Mutating a minibinder against an archaeal MBL fold metallo-hydrolase

The target was an archaeal metallo-hydrolase with the metallo-beta-lactamase (MBL) fold, possibly one domain of a longer protein.

Target sequence: MKLGNLEIEWLGHASFRIQAQGQVIYIDPFKITGTPKDATFVFITHPHYDHCSLEDLQKVVKEGTFVIMQADCQSKIARLPTKIKMLIASIGNKREVENVKYEAWPAYNTNKEFHPKFQQWLGYVIEIGGKRIYHSGDTDFIPEMAQLKSIDLALLPVSGTYVMTPEEAVQAAEKFKPKLAVPMHYGSIVGKDEDADKFIQLCLSKGIEAGKL

Its site combined loops carrying H48, Y49, D50, E113, F114, F118, D138, Y162 and I189 with a helical stretch bearing D72, S75, K76 and R79. The 68-residue binder met it with its first two helices.

Starting design: QKFYFEYSDDFSEKDLIHLEYQIDYFFRGRLGVRDSELMDEITDALFNDDDRKELFQEVKNIYYDYFQ

A model of the two together, with the target as the first chain:
Amino acid sequence: MKLGNLEIEWLGHASFRIQAQGQVIYIDPFKITGTPKDATFVFITHPHYDHCSLEDLQKVVKEGTFVIMQADCQSKIARLPTKIKMLIASIGNKREVENVKYEAWPAYNTNKEFHPKFQQWLGYVIEIGGKRIYHSGDTDFIPEMAQLKSIDLALLPVSGTYVMTPEEAVQAAEKFKPKLAVPMHYGSIVGKDEDADKFIQLCLSKGIEAGKL
Amino acid sequence: QKFYFEYSDDFSEKDLIHLEYQIDYFFRGRLGVRDSELMDEITDALFNDDDRKELFQEVKNIYYDYFQ
């Protein structure tokens, strides 16, 4: 998909690839096809197997790749044979590395135990090419989302079992009003295409632009 | 549900991820483990067919000791 001068690709589940301004950015690479070894940046939200995969990271990283990660991911990422640059992100961080700006936001469950608030796991706002992209990580609808500003693209989970339901994800999108909402975290390990279709339908009914990648 | 204390030869990837989430919360949340290398070893054993049975016995023993 084109978003301004950005090329954005859904790689399945919660995995994304963003190309812009000389950067190749991956988020939570999992079940990657091939061995592109083209990443300039990788963002990792939390340590679960389906978001922090050492096997898939080896497919995308190269010498000098910046790997931004939640602290609980550090020991696994340190096992990479490739000489990458590790950067720990914590809730509230706002940083700039080269032409990539990012913010670390909380991601947690409110009615489930799989992503407890006390673990301080993350979503990210990534800003590049004049666009702000929010990847929520694995989360329910949380009060902190009301403070998200100027989001051009929101990537929100919709499968319900470990993350938001379609209805909850629409409530989140209503709160911070992204210019475009895209469902994720479905059609692989959990969730169905119907979950994404329902999310899109409900967003559109509320005047929020939405679509699948 | 308590199926992560019952070893099976036929766990799907979805089952293993669900088990990982529950075991991870048990160790980090209930037991207060902060050692990420230990958590990596536990996860590695869970996703390895050869190590999984022993892991389940060890986790089961720890679980019952904790919930005495």

All structures and binding effects described here were computed, not measured.

Candidate 1 carried Y25A and E37K and was predicted to bind more strongly than the starting design. In helix 1, Y25 had lain against target E113, P116 and F118, whereas alanine sat against E113 and F114. Binder Y21 gained a hydrogen bond to target D138, so removing the ring may have let the helix settle. Position 37 in helix 2 only grazed target S75 either way. The pair was carried forward as the working design.

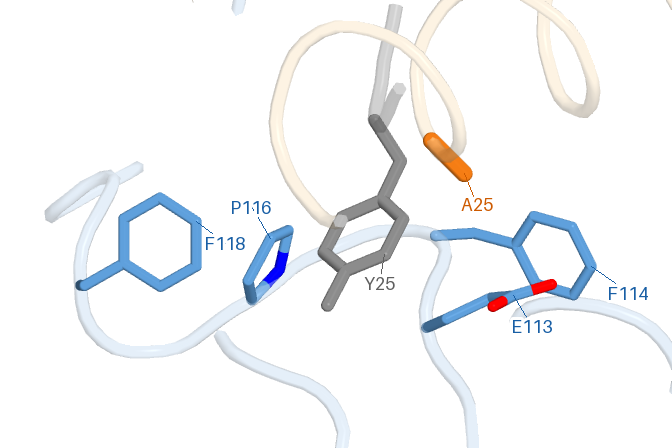
Y25A beside target E113, F114, P116 and F118, with the old side chain gray, the new one orange and target residues blue. These views use one predicted model apiece and draw its polar contacts as dashes; the text follows the consensus of the predictions, so the two can differ.

Per the model, candidate 2, R28H with D44T, probably lowered affinity. Binder R28 had formed a salt bridge with target D72, and D44 another with target R79. Histidine instead hydrogen-bonded to target Q119 and threonine to target K76, apparently poor substitutes for the charge pairs.

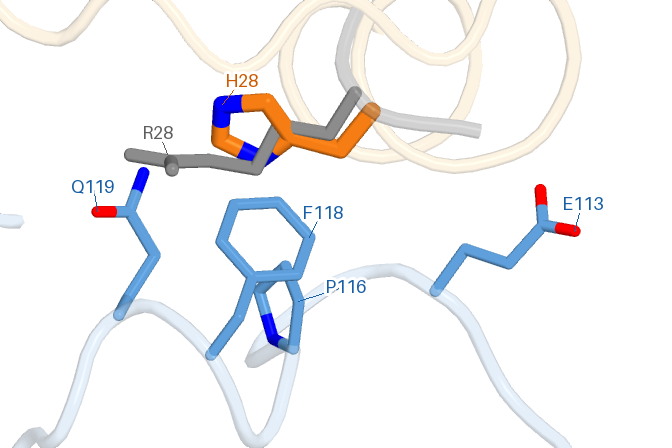
R28H near target P116, F118 and Q119, with the old binder laid onto the new pose.

Following A25T, R34A and D44W in candidate 3, predicted affinity fell sharply. Threonine lost the contact with target F114, and alanine in the binder's loop no longer reached target F118. Tryptophan leaned on target R79 but could not pair with its charge. Any of these losses could have contributed.

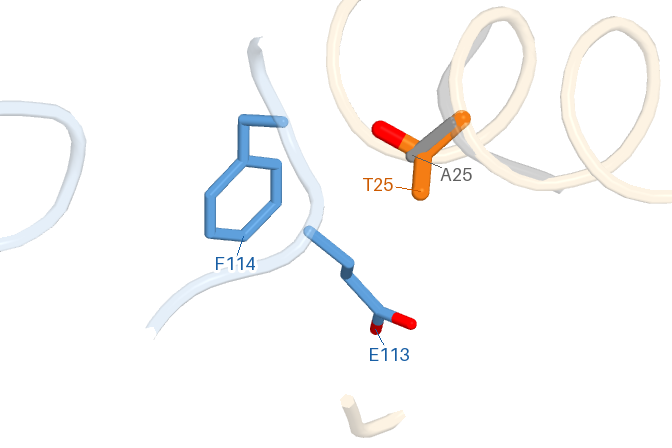
A25T beside target E113 and F114.

For candidate 4, Y4N with I17F, the computed change in binding was negligible. Binder position 4 made no lasting contact either way. Phenylalanine kept the isoleucine's contacts with target Y49, D50 and I189 and added F30, suggesting room for a larger hydrophobic group. Neither mutation was kept.

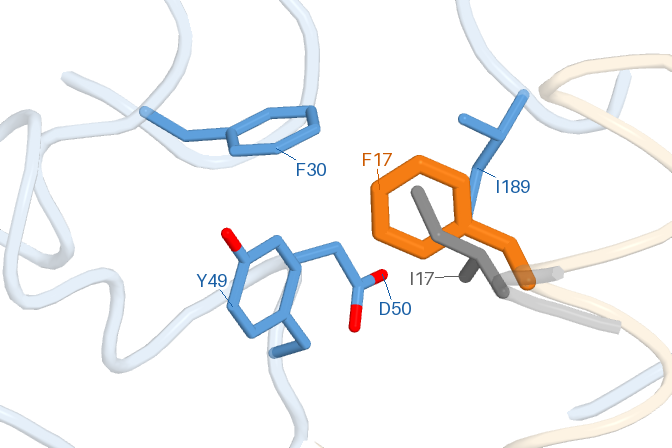
I17F among target F30, Y49, D50 and I189.

Versus the working design, candidate 5, with E20G, Q22M and K37R, was predicted to be a much weaker binder. Binder E20 had rested on target H48 and Y49 and hydrogen-bonded to the Y49 backbone. Glycine lost all of this and also tends to destabilize helices, probably outweighing any relief from repulsion by target D50. Methionine only brushed target F114, where glutamine had packed, and position 37 stayed peripheral.

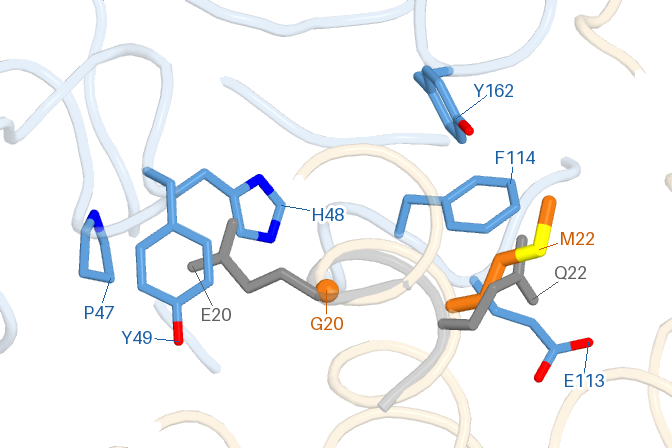
E20G and Q22M near target H48, Y49, F114 and Y162.

In the model, candidate 6, with E13Y, K14Y and I17E, greatly reduced affinity. Binder E13 had paired with target K31, while K14 and I17 lay against target I189. No reliable pose emerged, so the new contacts were unknown. Putting a carboxylate among hydrophobic groups and beside target D50 was one plausible cause.

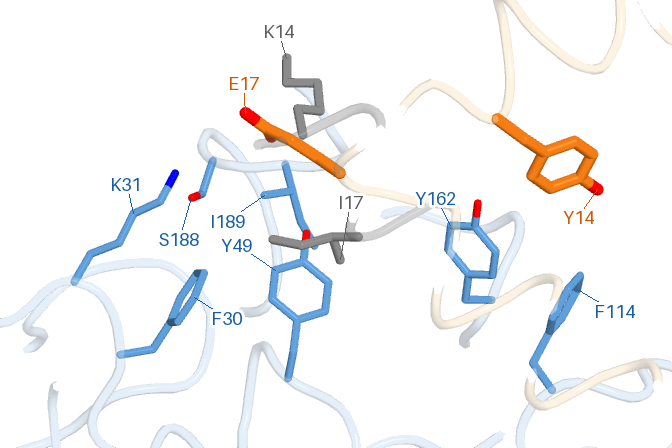
I17E and K14Y near target F30, Y49 and I189.

With Y21S and F47R in candidate 7, predicted affinity dropped steeply. Binder Y21 had nestled among target H48, F114 and Y162 and hydrogen-bonded to D50 and D138, a reach serine lacks. Binder F47 had rested on target Y49. The model could not place this candidate with confidence.

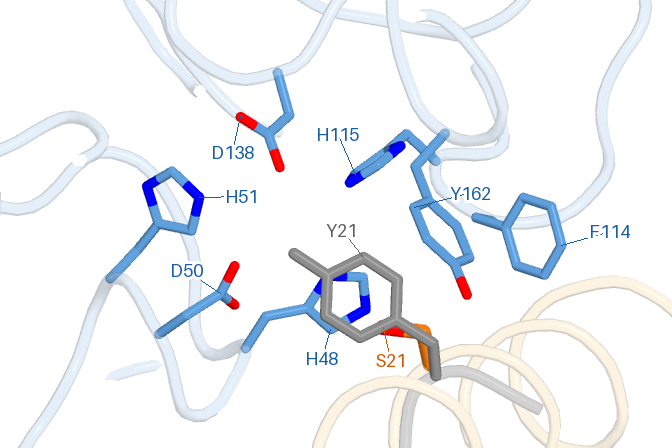
Y21S near target H48, D50, F114, D138 and Y162.

The computed effect of candidate 8, E13D with D44E, was a decrease in binding. The shorter acid at binder position 13 lost the salt bridge to target K31, while the longer one at 44 kept its bridge to target R79. Binder R28 also parted from target D72. Charge alone seemed insufficient without the right length.

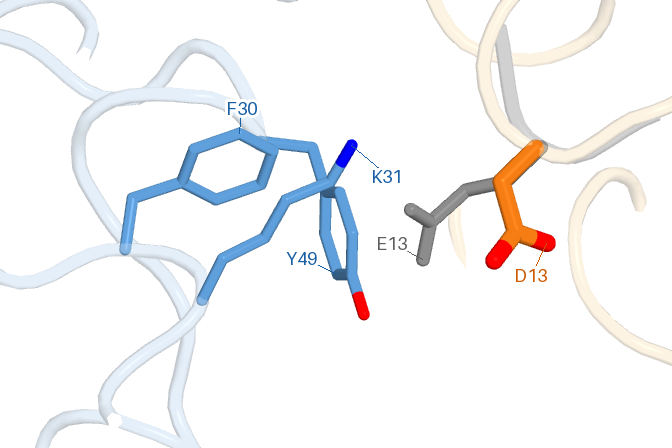
E13D near target F30, K31 and Y49.

Against the working design, candidate 9, with E13D, D40E and F47Y, was probably a far weaker binder. Binder D13 again missed target K31, and R28 again left target D72. Glutamate at 40 kept the hydrogen bond to target S75 but lost the one to the K76 backbone. Tyrosine at 47 stayed on target Y49.

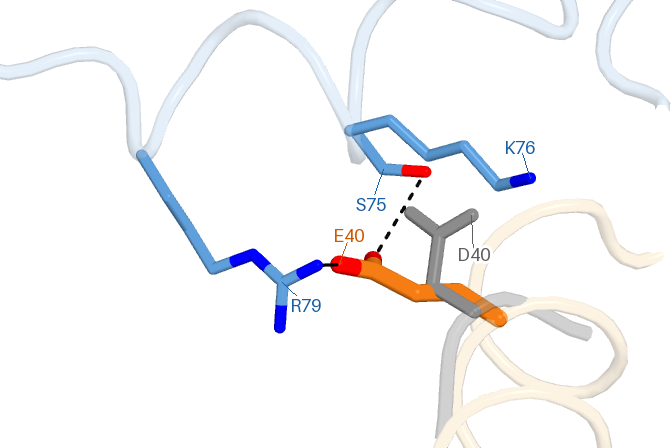
D40E beside target S75, K76 and R79.

According to the model, candidate 10, Q22F with D40P, cut affinity severely. Phenylalanine added target Y162 to the existing F114 contact, but proline gave up the bonds to target S75 and K76, and the pose shifted. Proline lacks a backbone amide hydrogen and may have distorted helix 2.

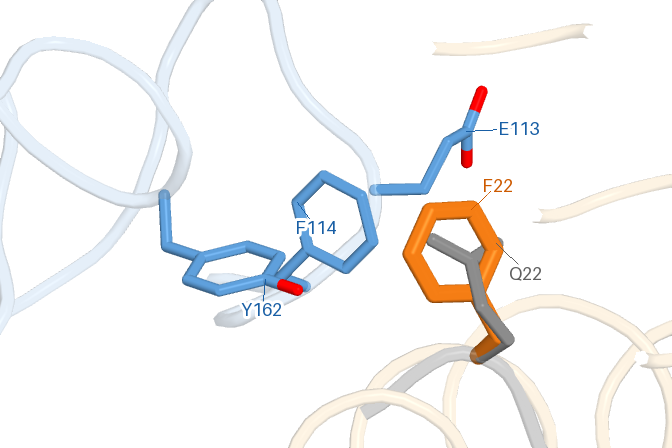
Q22F beside target E113, F114 and Y162.

After E13M, D40E and F47Y in candidate 11, predicted affinity was about level with the working design, which was retained. Methionine traded the bridge to target K31 for packing on target Y49, binder Y47 stayed on that ring, and binder E40 now paired with target R79. Only position 13 differed from candidate 9, so methionine suited this background much better than aspartate, perhaps because it still reached the target.

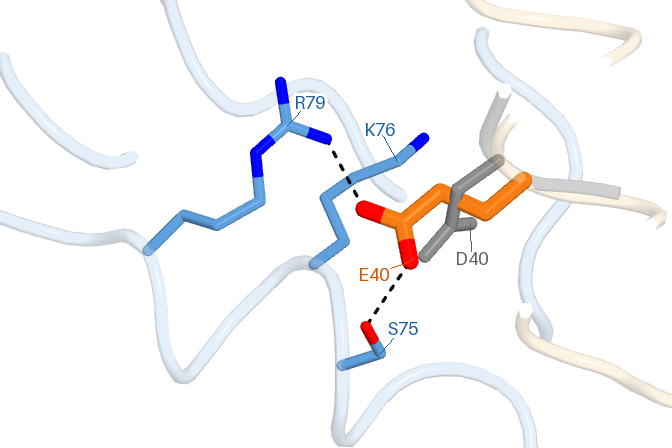
D40E with target S75, K76 and R79.

For candidate 12, Y21S with S36Q, the computed change was a large loss of binding. Binder S36 had sat against target D72, but no trustworthy pose showed what glutamine did. The parallel with candidate 7 pointed toward the missing tyrosine, though Y21S was never tried alone.

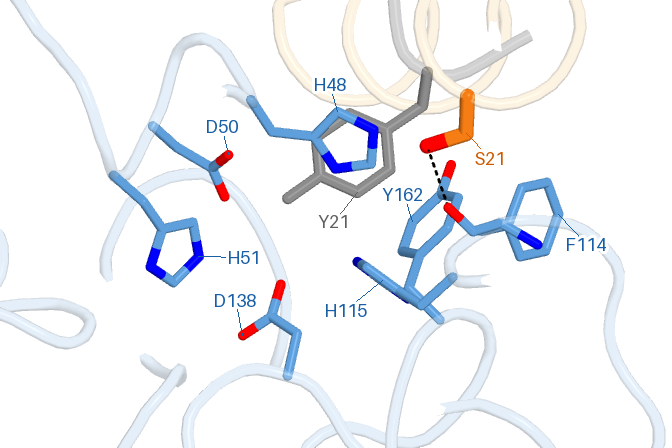
Y21S among target H48, D50, F114, D138 and Y162.

Relative to the working design, candidate 13, with Y21M, R30K and F47W, was expected to bind far more weakly. Methionine preserved packing on target H48, F114 and Y162 but not the hydrogen bonds to D50 and D138. Binder positions 30 and 47 kept similar contacts with target E113 and Y49, respectively. Hydrophobic bulk at 21 therefore appeared insufficient.

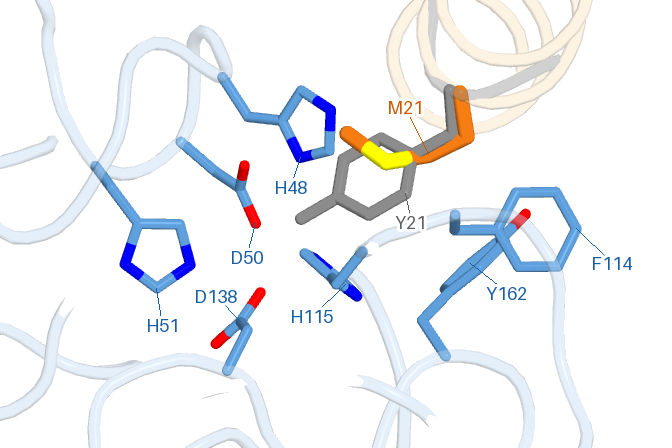
Y21M near target H48, D50, F114, D138 and Y162.

Per the model, candidate 14, R30M with S36E, probably reduced affinity. Methionine lost a marginal contact with target E113. Glutamate gained a hydrogen bond to target Q119 but brought negative charge beside target D72, which lost its salt bridge to binder R28. Repulsion was a reasonable explanation.

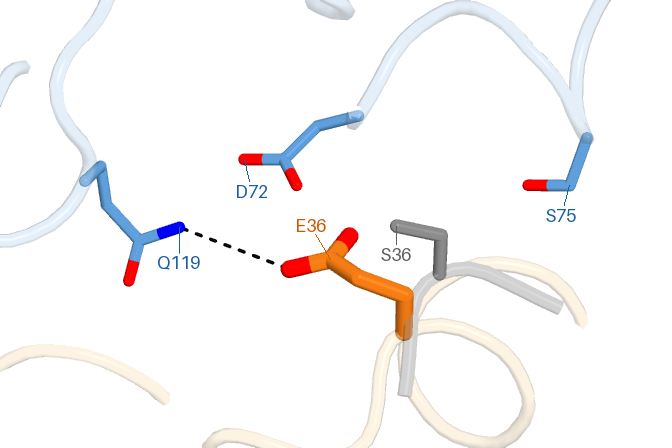
S36E beside target D72, S75 and Q119.

Following G29V, R30H and Y64D in candidate 15, predicted affinity increased. Binder G29 had scarcely reached target F118, whereas valine packed against E113, P116 and F118. Histidine turned a glancing contact with target E113 into packing and a hydrogen bond. Position 64 in helix 3 made no lasting contact. The closer fit of helix 1 probably helped, though no mutation was isolated, and all three entered the working design.

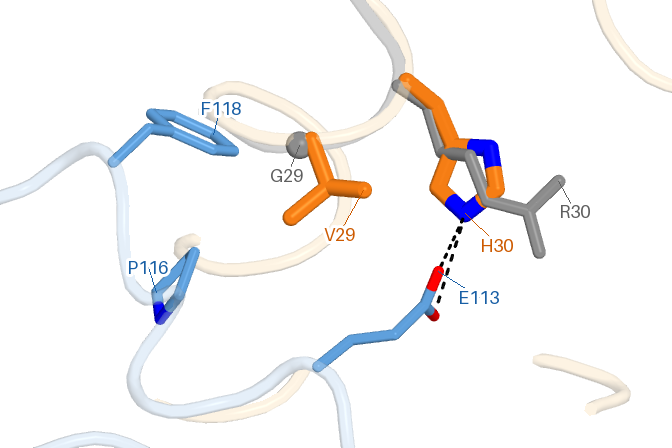
G29V and R30H beside target E113, P116 and F118.

The computed effect of candidate 16, with Y21R, A25Y and K37E, was a steep decline in binding. Arginine kept the aromatic contacts and formed salt bridges with target D50 and D138, so the contacts alone did not explain the decline. The other mutations reversed candidate 1: binder Y25 left target F114 for P116, perhaps crowding the new V29, while E37 stayed peripheral.

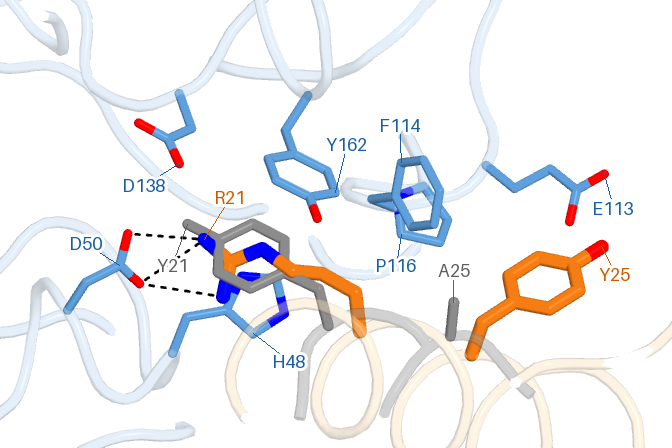
Y21R and A25Y near target D50, E113, F114, P116 and D138.

Versus the working design, candidate 17, Q1M with F67L, was probably an equally good binder. Methionine at the binder's N-terminus packed on target E113 and F114, which glutamine had hardly reached, but binder Q22 lost F114, possibly offsetting the gain. Position 67 had no lasting contact either way. Neither mutation was kept.

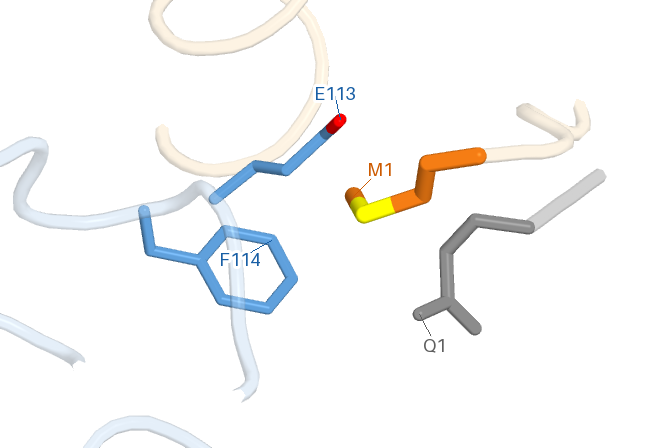
Q1M beside target E113 and F114.

The best design overall was candidate 15, carrying Y25A, G29V, R30H, E37K and Y64D. It was predicted to bind far better than the starting design, with a confidently modelled interface.

Final design: QKFYFEYSDDFSEKDLIHLEYQIDAFFRVHLGVRDSKLMDEITDALFNDDDRKELFQEVKNIYDDYFQ

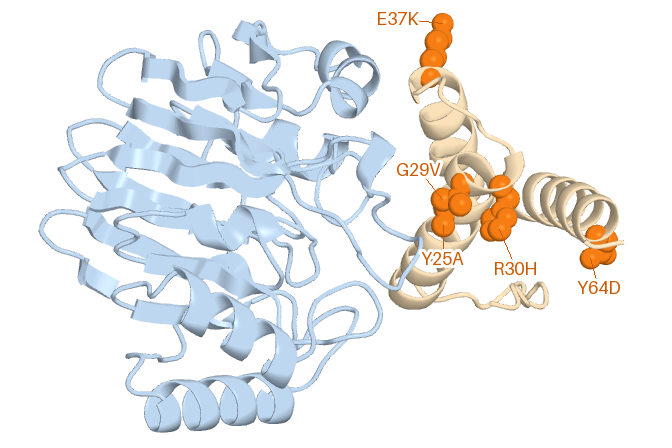
The final complex, with the target pale blue, the binder pale orange and side chains that differ from the start as orange spheres.

For this target, the predictions favored a first helix centered on Y21, its ring among target H48, F114 and Y162 and its hydroxyl bonded to D50 and D138. Around it they favored a hydrophobic residue at binder position 17, glutamate at 20 against target H48 and Y49, and a long side chain at 13, either glutamate for target K31 or, in one background, methionine for Y49. Small A25, compact hydrophobic V29 and hydrogen-bonding H30 suited the target stretch from E113 to F118. Binder R28 complemented target D72, acids at 40 and 44 suited target S75, K76 and R79, and an aromatic at 47 covered target Y49.

The predictions disfavored candidates that replaced binder Y21 or R28, shortened E13, removed the acid at 44, put an acid at 17 or 36, or placed glycine at 20 or proline at 40. Because mutations always came in groups, these single-position preferences remained inferences.